The starting design was a 64-residue minibinder, modelled against a DUF7079 domain-containing protein from Flavobacteriales.

Target sequence: MKEEINIKERKPIWIVLSEFYLDTELQEHDFRYIAKIIINSPYSLEKVKEINVFEVFPVLQSNLLSVAGEWAGFNEEWLITEILSSLQNRNKLQELNIKAQFKIHKWMQKDYWEKIEQIYDQIKSGYH

Starting binder: MSAAAEFVASLPPQFQDFVRRNIEKVRRRFSGLSDEEFEEMAAKRLEEGARELIDFLREEGLIQ

Computed backbone of the complex, before any changes:
Amino acid sequence: MKEEINIKERKPIWIVLSEFYLDTELQEHDFRYIAKIIINSPYSLEKVKEINVFEVFPVLQSNLLSVAGEWAGFNEEWLITEILSSLQNRNKLQELNIKAQFKIHKWMQKDYWEKIEQIYDQIKSGYH
Amino acid sequence: MSAAAEFVASLPPQFQDFVRRNIEKVRRRFSGLSDEEFEEMAAKRLEEGARELIDFLREEGLIQ
């Protein structure tokens, strides 16, 4: 059964994940902001990583639309529309291709996730 | 030919453009590395990813 997405909850996650796909180099304050958005969301870190792979990556990196590096900051309405369209049209062959491409791509995001996870864990430990 | 370009040329053709574009896009994120250092790092990470890709495709029955 297809997941029912609460757009209001999902939108902040889509927007911060899109920063992984900008041509600009992210800085410490960006990582801190992204971690904070994830922590304040209803999603686990594992769920956010799934959202990145299956919802954001296909729109911004896996196909010819990834040339949208011309977007200096992705337009929010465009991003949401493209993600929803991509999910609505998703079939098993597309899922396999997305998984295959991300096996290669995930190593390019390794440093960003390491920094975000470190901050995430620090904040979570401070809440305890 | 750089190490990363040699690696890209070794991939199945359908993935070569995707990987090349990915390398170009992330280059700016490693601005503290020389071109040579970046090429070596990228080649190493892509080799790891390519092994995972090949394993995945075999598991799915898409290649031999």

The binder lay against the target through its second and third helices. On helix 2, Phe15, Phe18, Val19 and Val26 supplied nonpolar packing, Asn22 made hydrogen bonds, and Arg28 and Arg29 reached toward the target's Phe20 to Asp23 segment. Helix 3 ran along the target's helical stretch from Leu96 to Trp107.

All structures and binding outcomes here came from computation, and none was measured. Each step mutated the parent, meaning the best binder up to that point.

## Step 1: Met41 and Gly49

Met41 to Leu and Gly49 to Ser both fell in binder helix 3. Met41 had no consistent target contact, and Gly49 only grazed the target's Lys103, Ile104 and Trp107. The pair was predicted to be harmless but no help, so the parent stayed.

Leu41 packed on target Trp107, while Ser49 touched Ile104 and hydrogen-bonded to the Lys103 backbone. Losses may have offset this: binder Arg45 gave up its hydrogen bond to Trp107 and came near the like-charged target Lys110.

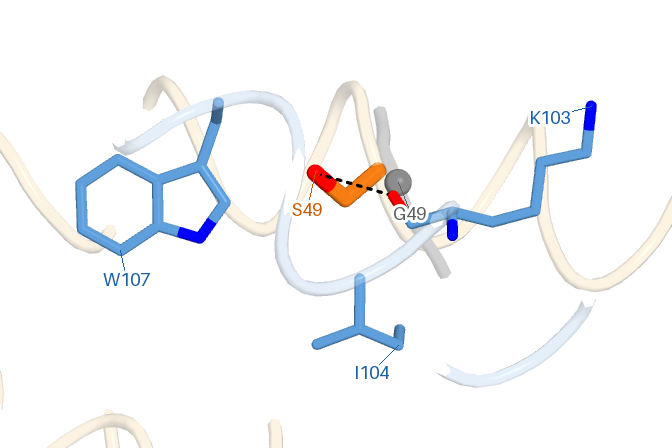
Gly49 to Ser beside target Lys103, Ile104 and Trp107, with the old side chain gray, the new one orange and target residues blue. Throughout, dashed lines are the polar contacts of just the one model drawn; the description keeps to bonds found in a majority of the models.

## Step 2: Arg29

Arg29 to Trp replaced a helix 2 residue that hydrogen-bonded to the backbone of target Phe20 and packed on Tyr112. Predicted affinity was lower, and the mutation was dropped.

The variant could not be placed with confidence. A rigid indole probably could not reach the backbone as arginine's long, flexible hydrogen-bond donor had.

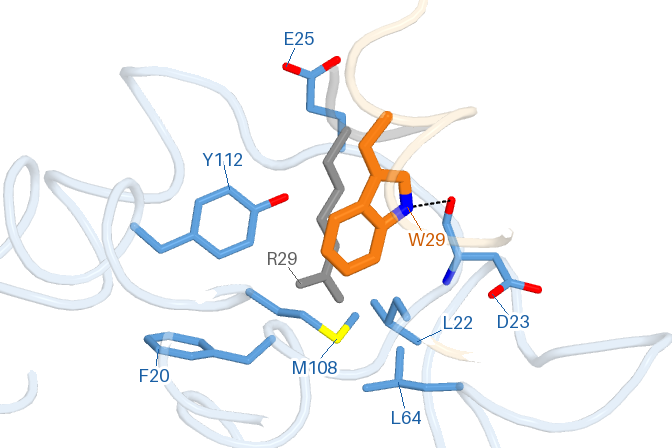
Arg29 to Trp, with target Phe20, Asp23 and Tyr112.

## Step 3: Lys25

Lys25 to Phe altered a helix 2 residue that merely brushed the target, around Asp23 and Gln61. Predicted affinity was essentially unchanged, and the parent was retained.

Phe25 packed on target Tyr21 and Leu64, and binder Phe30 met target Glu25. Apparently there was room for a ring here, but little reward.

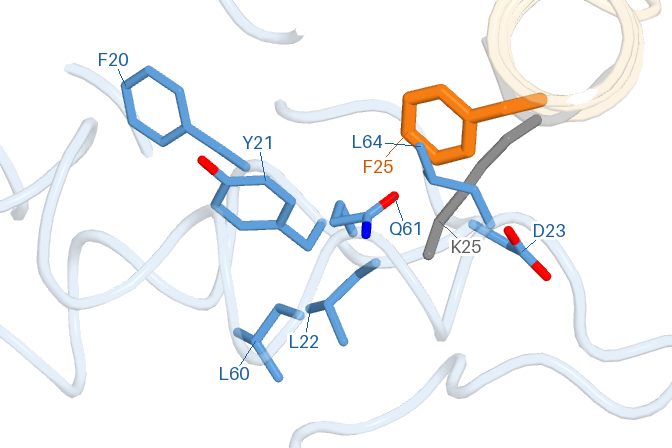
Lys25 to Phe, with target Tyr21, Asp23 and Leu64.

## Step 4: Ser31 and Phe56

Ser31 to Lys changed a loop residue with no lasting target contact. Phe56 to Gln changed a helix 3 residue resting on target Leu96, Lys99, Ala100 and Lys103. Together they were predicted to be very harmful and were discarded.

No reliable pose emerged. Phe56 was the likelier cause, since its ring had covered a surface of leucine, alanine and lysine methylenes that suits an amide poorly.

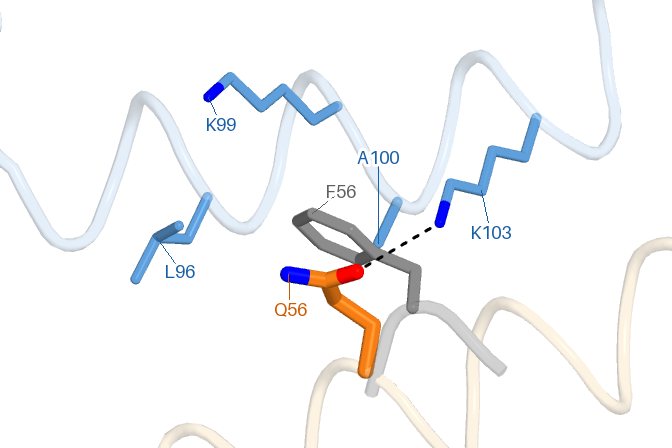
Phe56 to Gln, with target Leu96, Lys99, Ala100 and Lys103.

## Step 5: Lys25 and Arg29

Lys25 to Asn was combined with Arg29 to Phe in helix 2. The lysine had hardly engaged the target, whereas the arginine contacted its Phe20 backbone and Tyr112. The variant had lower predicted affinity and was set aside.

Its placement was uncertain. Phenylalanine has no side-chain hydrogen-bond donor, which fitted the tryptophan result, although Asn25 may also have contributed.

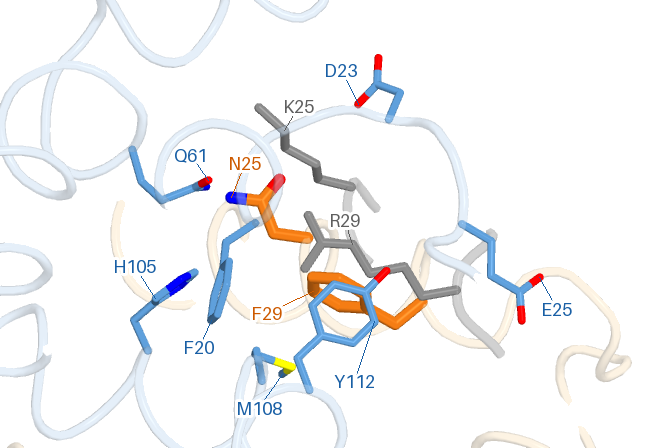
Arg29 to Phe and Lys25 to Asn, overlaid on the parent's pose near target Phe20, Asp23 and Gln61.

## Step 6: Glu52

Glu52 to Leu replaced a helix 3 residue that packed on target Lys103 and Trp107 and formed a salt bridge with Lys106. This was predicted to be harmful, leaving the parent in place.

The model found no dependable pose. Leucine could offer packing but no charge, so pairing with this lysine-rich face probably mattered.

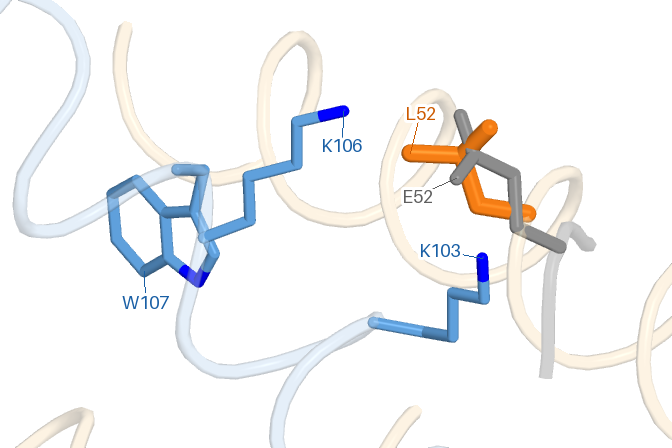
Glu52 to Leu, with target Lys103, Lys106 and Trp107.

## Step 7: Asn22 and Phe30

Asn22 to Asp came with Phe30 to Lys. Asn22, in helix 2, hydrogen-bonded to target Gln61 and His105, while Phe30, in the following loop, just skimmed target Asp111. Predicted affinity was much higher, and this variant became the parent.

Asp22 kept the His105 hydrogen bond and packed on His105 and Met108. Lys30 formed a salt bridge with target Glu25. Elsewhere, binder Leu11 reached target Ile104 and Arg29 packed on target Asp23. A carboxylate beside histidine and a lysine beside an acidic loop were both plausible gains, but their shares could not be separated.

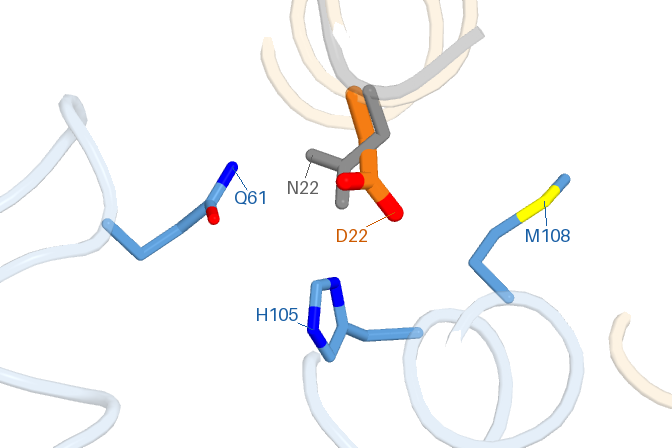
Asn22 to Asp, with target Gln61, His105 and Met108.

## Step 8: Phe18 and Phe56

Phe18 to Gln and Phe56 to Arg exchanged an aromatic residue on each interface helix. Phe18 sat against target Phe57, Gln61, Gln101 and His105, and Phe56 covered the Leu96 to Lys103 patch. The combination was predicted to be severely harmful and went no further.

There was no trustworthy pose. Both sites probably needed nonpolar packing, and Arg56 also brought positive charge toward the target's lysines.

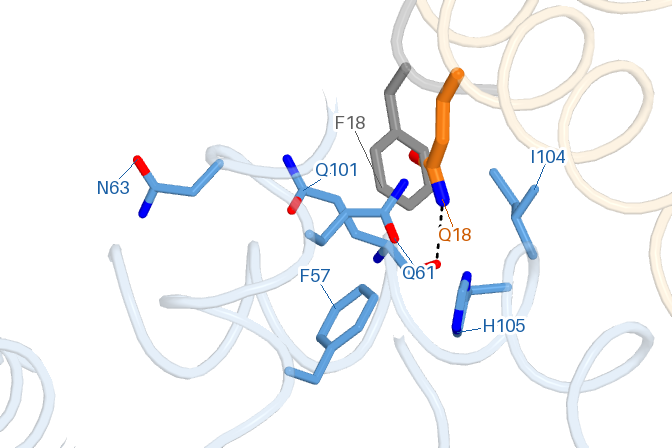
Phe18 to Gln, with target Phe57, Gln61, Gln101 and His105.

## Step 9: Arg28 and Leu53

Arg28 to Lys altered the helix 2 salt bridge to target Asp23, and Leu53 to Ile altered a helix 3 contact with target Ala100. Predicted affinity was far lower, so neither was kept.

Lys28 made no stable contact, and binder Arg29 and Lys30 lost their packing on the same acidic target loop. Ile53 touched Ala100 and Ile104. The shorter lysine may have loosened the hold on that loop, though isoleucine's beta branch could also have disturbed helix 3.

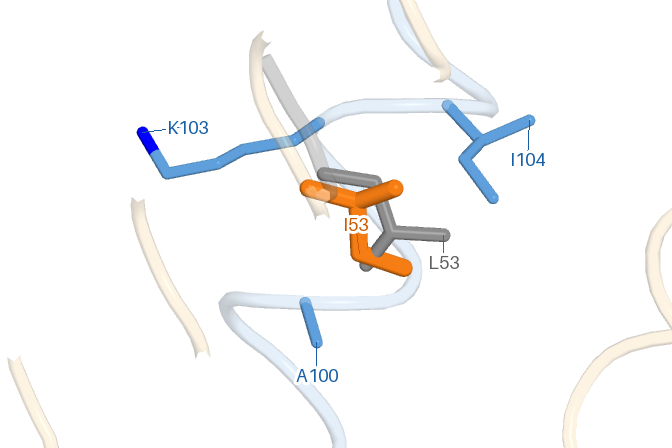
Leu53 to Ile, with target Ala100, Lys103 and Ile104.

## Step 10: Asp22 and Lys25

Asp22 to Leu was paired with Lys25 to Asn. Asp22 hydrogen-bonded to target His105 and packed on Met108, and Lys25 now bonded to the target's Tyr21 backbone. The pair was predicted to be harmful and was not adopted.

Leu22 still packed on His105 and Met108 but could not hydrogen-bond, a likely cost. Asn25 bonded instead to target Asp23 and the Leu64 backbone. It had also appeared in step 5, so it remained a suspect.

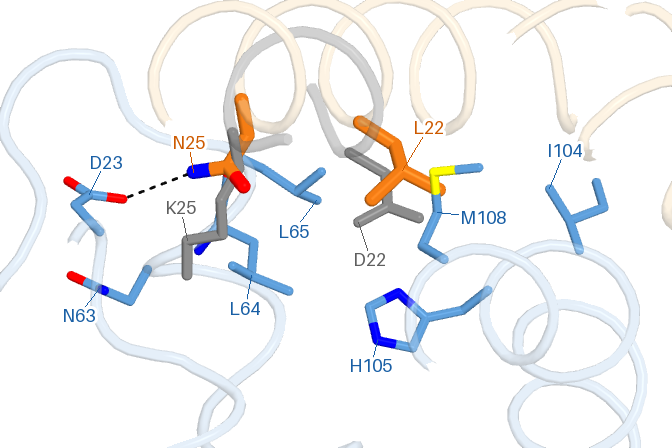
Asp22 to Leu and Lys25 to Asn, with target Asp23, Leu64, His105 and Met108.

## Step 11: Leu11

Leu11 to Tyr enlarged a residue in the loop before helix 2 that packed on target Ile104. It was predicted to be helpful and was carried forward.

Tyr11 kept that contact. Binder Phe15 joined it on Ile104, Ile23 reached target Trp107 and Lys25 reached target Met108, although Arg45 lost its salt bridge to target Asp111. The larger ring may have settled helix 2 more snugly against this hydrophobic surface.

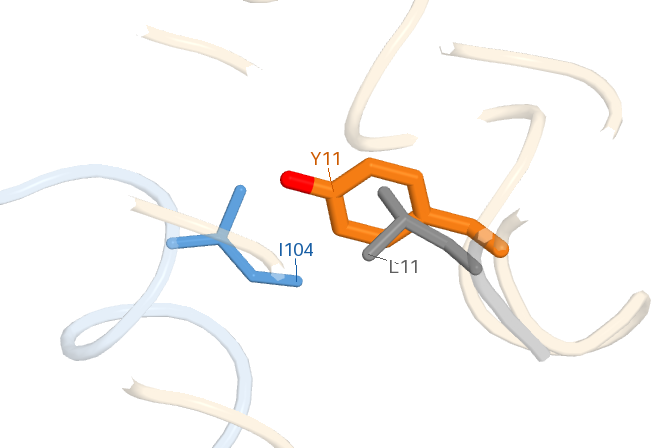
Leu11 to Tyr beside target Ile104.

## Step 12: Phe18 and Asp22

Phe18 to Thr and Asp22 to Ser shortened neighbours on one face of helix 2. Phe18 lay among target Phe57, Gln61, Ser62, Gln101, Ile104 and His105, while Asp22 hydrogen-bonded to Gln61 and His105. With predicted affinity lower, the parent stood.

Thr18 touched only target Leu65 and Ile104, Ser22 bonded to Trp107 instead, and binder Arg28 lost its salt bridge. The small side chains seemed to let the helix slip out of position.

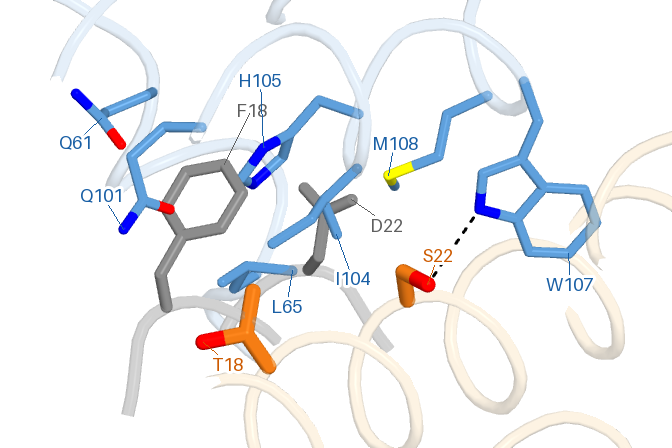
Phe18 to Thr and Asp22 to Ser, with target Gln61, Leu65, His105 and Trp107.

## Step 13: Phe18 and Gly49

Phe18 to Leu was tried with Gly49 to Glu. Phe18 occupied the site between target Phe57 and Ile104, and Gly49, on helix 3, barely met target Lys103 and Ile104. The result was predicted to be strongly harmful and was rejected.

Leu18 retained packing on Phe57, Gln61, Gln101 and Ile104. Glu49 lay against target Trp107, and binder Glu52 lost its packing on Lys103 and Lys106. Glutamate may have crowded a space where the smaller serine had been tolerated.

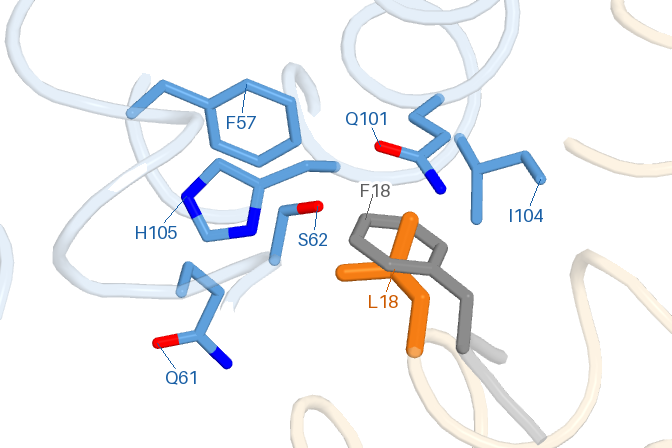
Phe18 to Leu, with target Phe57, Gln61, Gln101 and Ile104.

## Step 14: Phe18 and Ser31

Phe18 to Leu was tested again at the same site, now with Ser31 to Pro, in a loop position that had no regular target contact. Predicted affinity was higher, and both mutations entered the parent.

Leu18 made the same contacts as in step 13, pointing to Glu49 as the likely problem there. Pro31 stayed clear of the target, and binder Val19 and Lys25 lost contacts, so the interface did not explain the gain. Proline may have stiffened the loop, but neither mutation was tested alone.

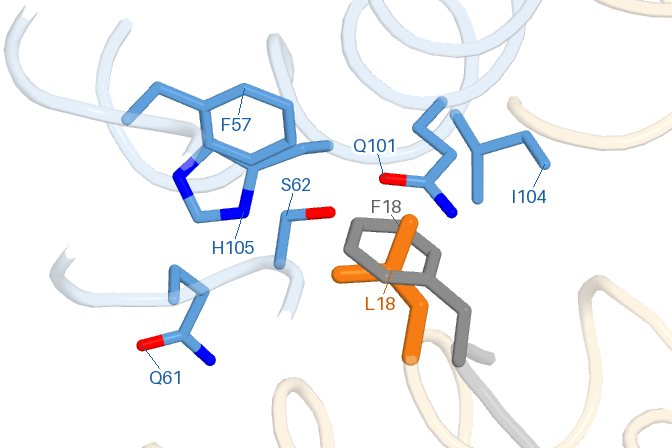
Phe18 to Leu, with target Phe57, Ser62, Ile104 and His105.

## Step 15: Arg29 and Leu62

Arg29 to Pro accompanied Leu62 to Met. Arg29, late in helix 2, hydrogen-bonded to the backbones of target Phe20 and Leu22, and Leu62, in the binder's tail, packed on target Leu96. Much lower predicted affinity ruled the pair out.

The pose was unresolved. Proline removed arginine's hydrogen-bond donors and probably distorted the helix, making it a stronger suspect than the conservative methionine.

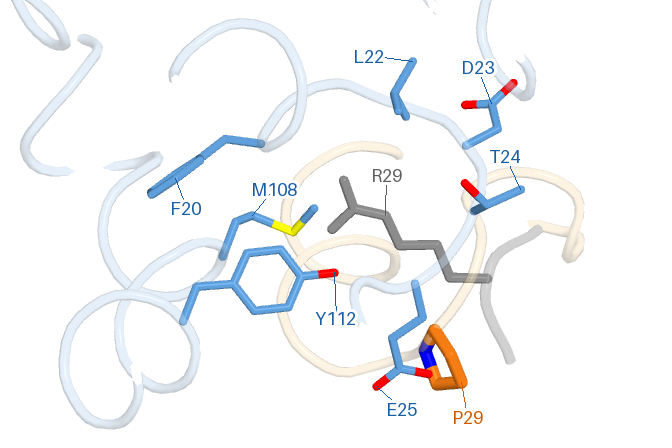
Arg29 to Pro, superposed on the parent's pose near target Phe20, Leu22 and Asp23.

## Step 16: Tyr11 and Phe56

Tyr11 to Leu reversed step 11 at the contact with target Ile104, while Phe56 to Asp replaced the ring on the Leu96 to Lys103 patch. These were predicted to be very harmful, and the parent was kept.

Leu11 had no steady contact. Asp56 formed a salt bridge with target Lys103 but no longer covered Leu96, Lys99 or Ala100, and binder Glu60 also left Leu96. Charge pairing apparently could not replace the ring, although losing Tyr11 probably added to the cost.

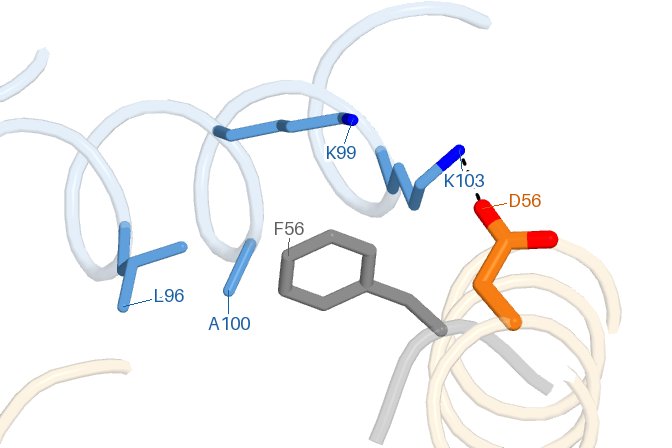
Phe56 to Asp, with target Leu96, Lys99, Ala100 and Lys103.

## The final design

The best design came from step 14 and carried Leu11 to Tyr, Phe18 to Leu, Asn22 to Asp, Phe30 to Lys and Ser31 to Pro. Its interface was confidently modelled, and its predicted affinity was far higher than the starting design's.

Final binder: MSAAAEFVASYPPQFQDLVRRDIEKVRRRKPGLSDEEFEEMAAKRLEEGARELIDFLREEGLIQ

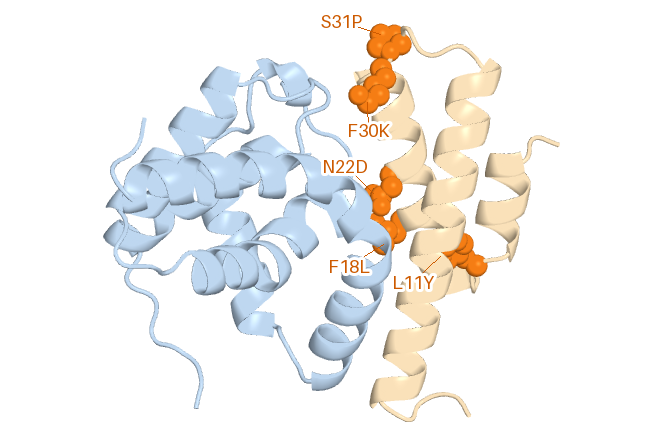
The final complex, with the target pale blue, the binder pale orange and side chains that differ from the start as orange spheres.

## What the target wanted

The predictions favored nonpolar cover along the target's Leu96 to Met108 stretch. Binder Tyr11, Phe15 and Leu53 gathered around target Ile104, Ile23 and Val26 met Trp107, and Phe56 covered the patch around Ala100. Position 18, beside target Phe57, suited a sizeable hydrophobe, either leucine or phenylalanine.

Around that core, they favored matched polar groups: binder Asp22 at target His105, Glu52 at Lys106, and Arg28, Arg29 and Lys30 along the target's Phe20 to Glu25 segment, with Arg29 bonding to its backbone.

They argued against polar or charged residues at binder positions 18 and 56, aromatics or proline at 29, leucine at 52, glutamate at 49, and giving up Asp22 or Arg28. Of these warnings, only tryptophan at 29 and leucine at 52 rested on single mutations, and the others were inferred from pairs.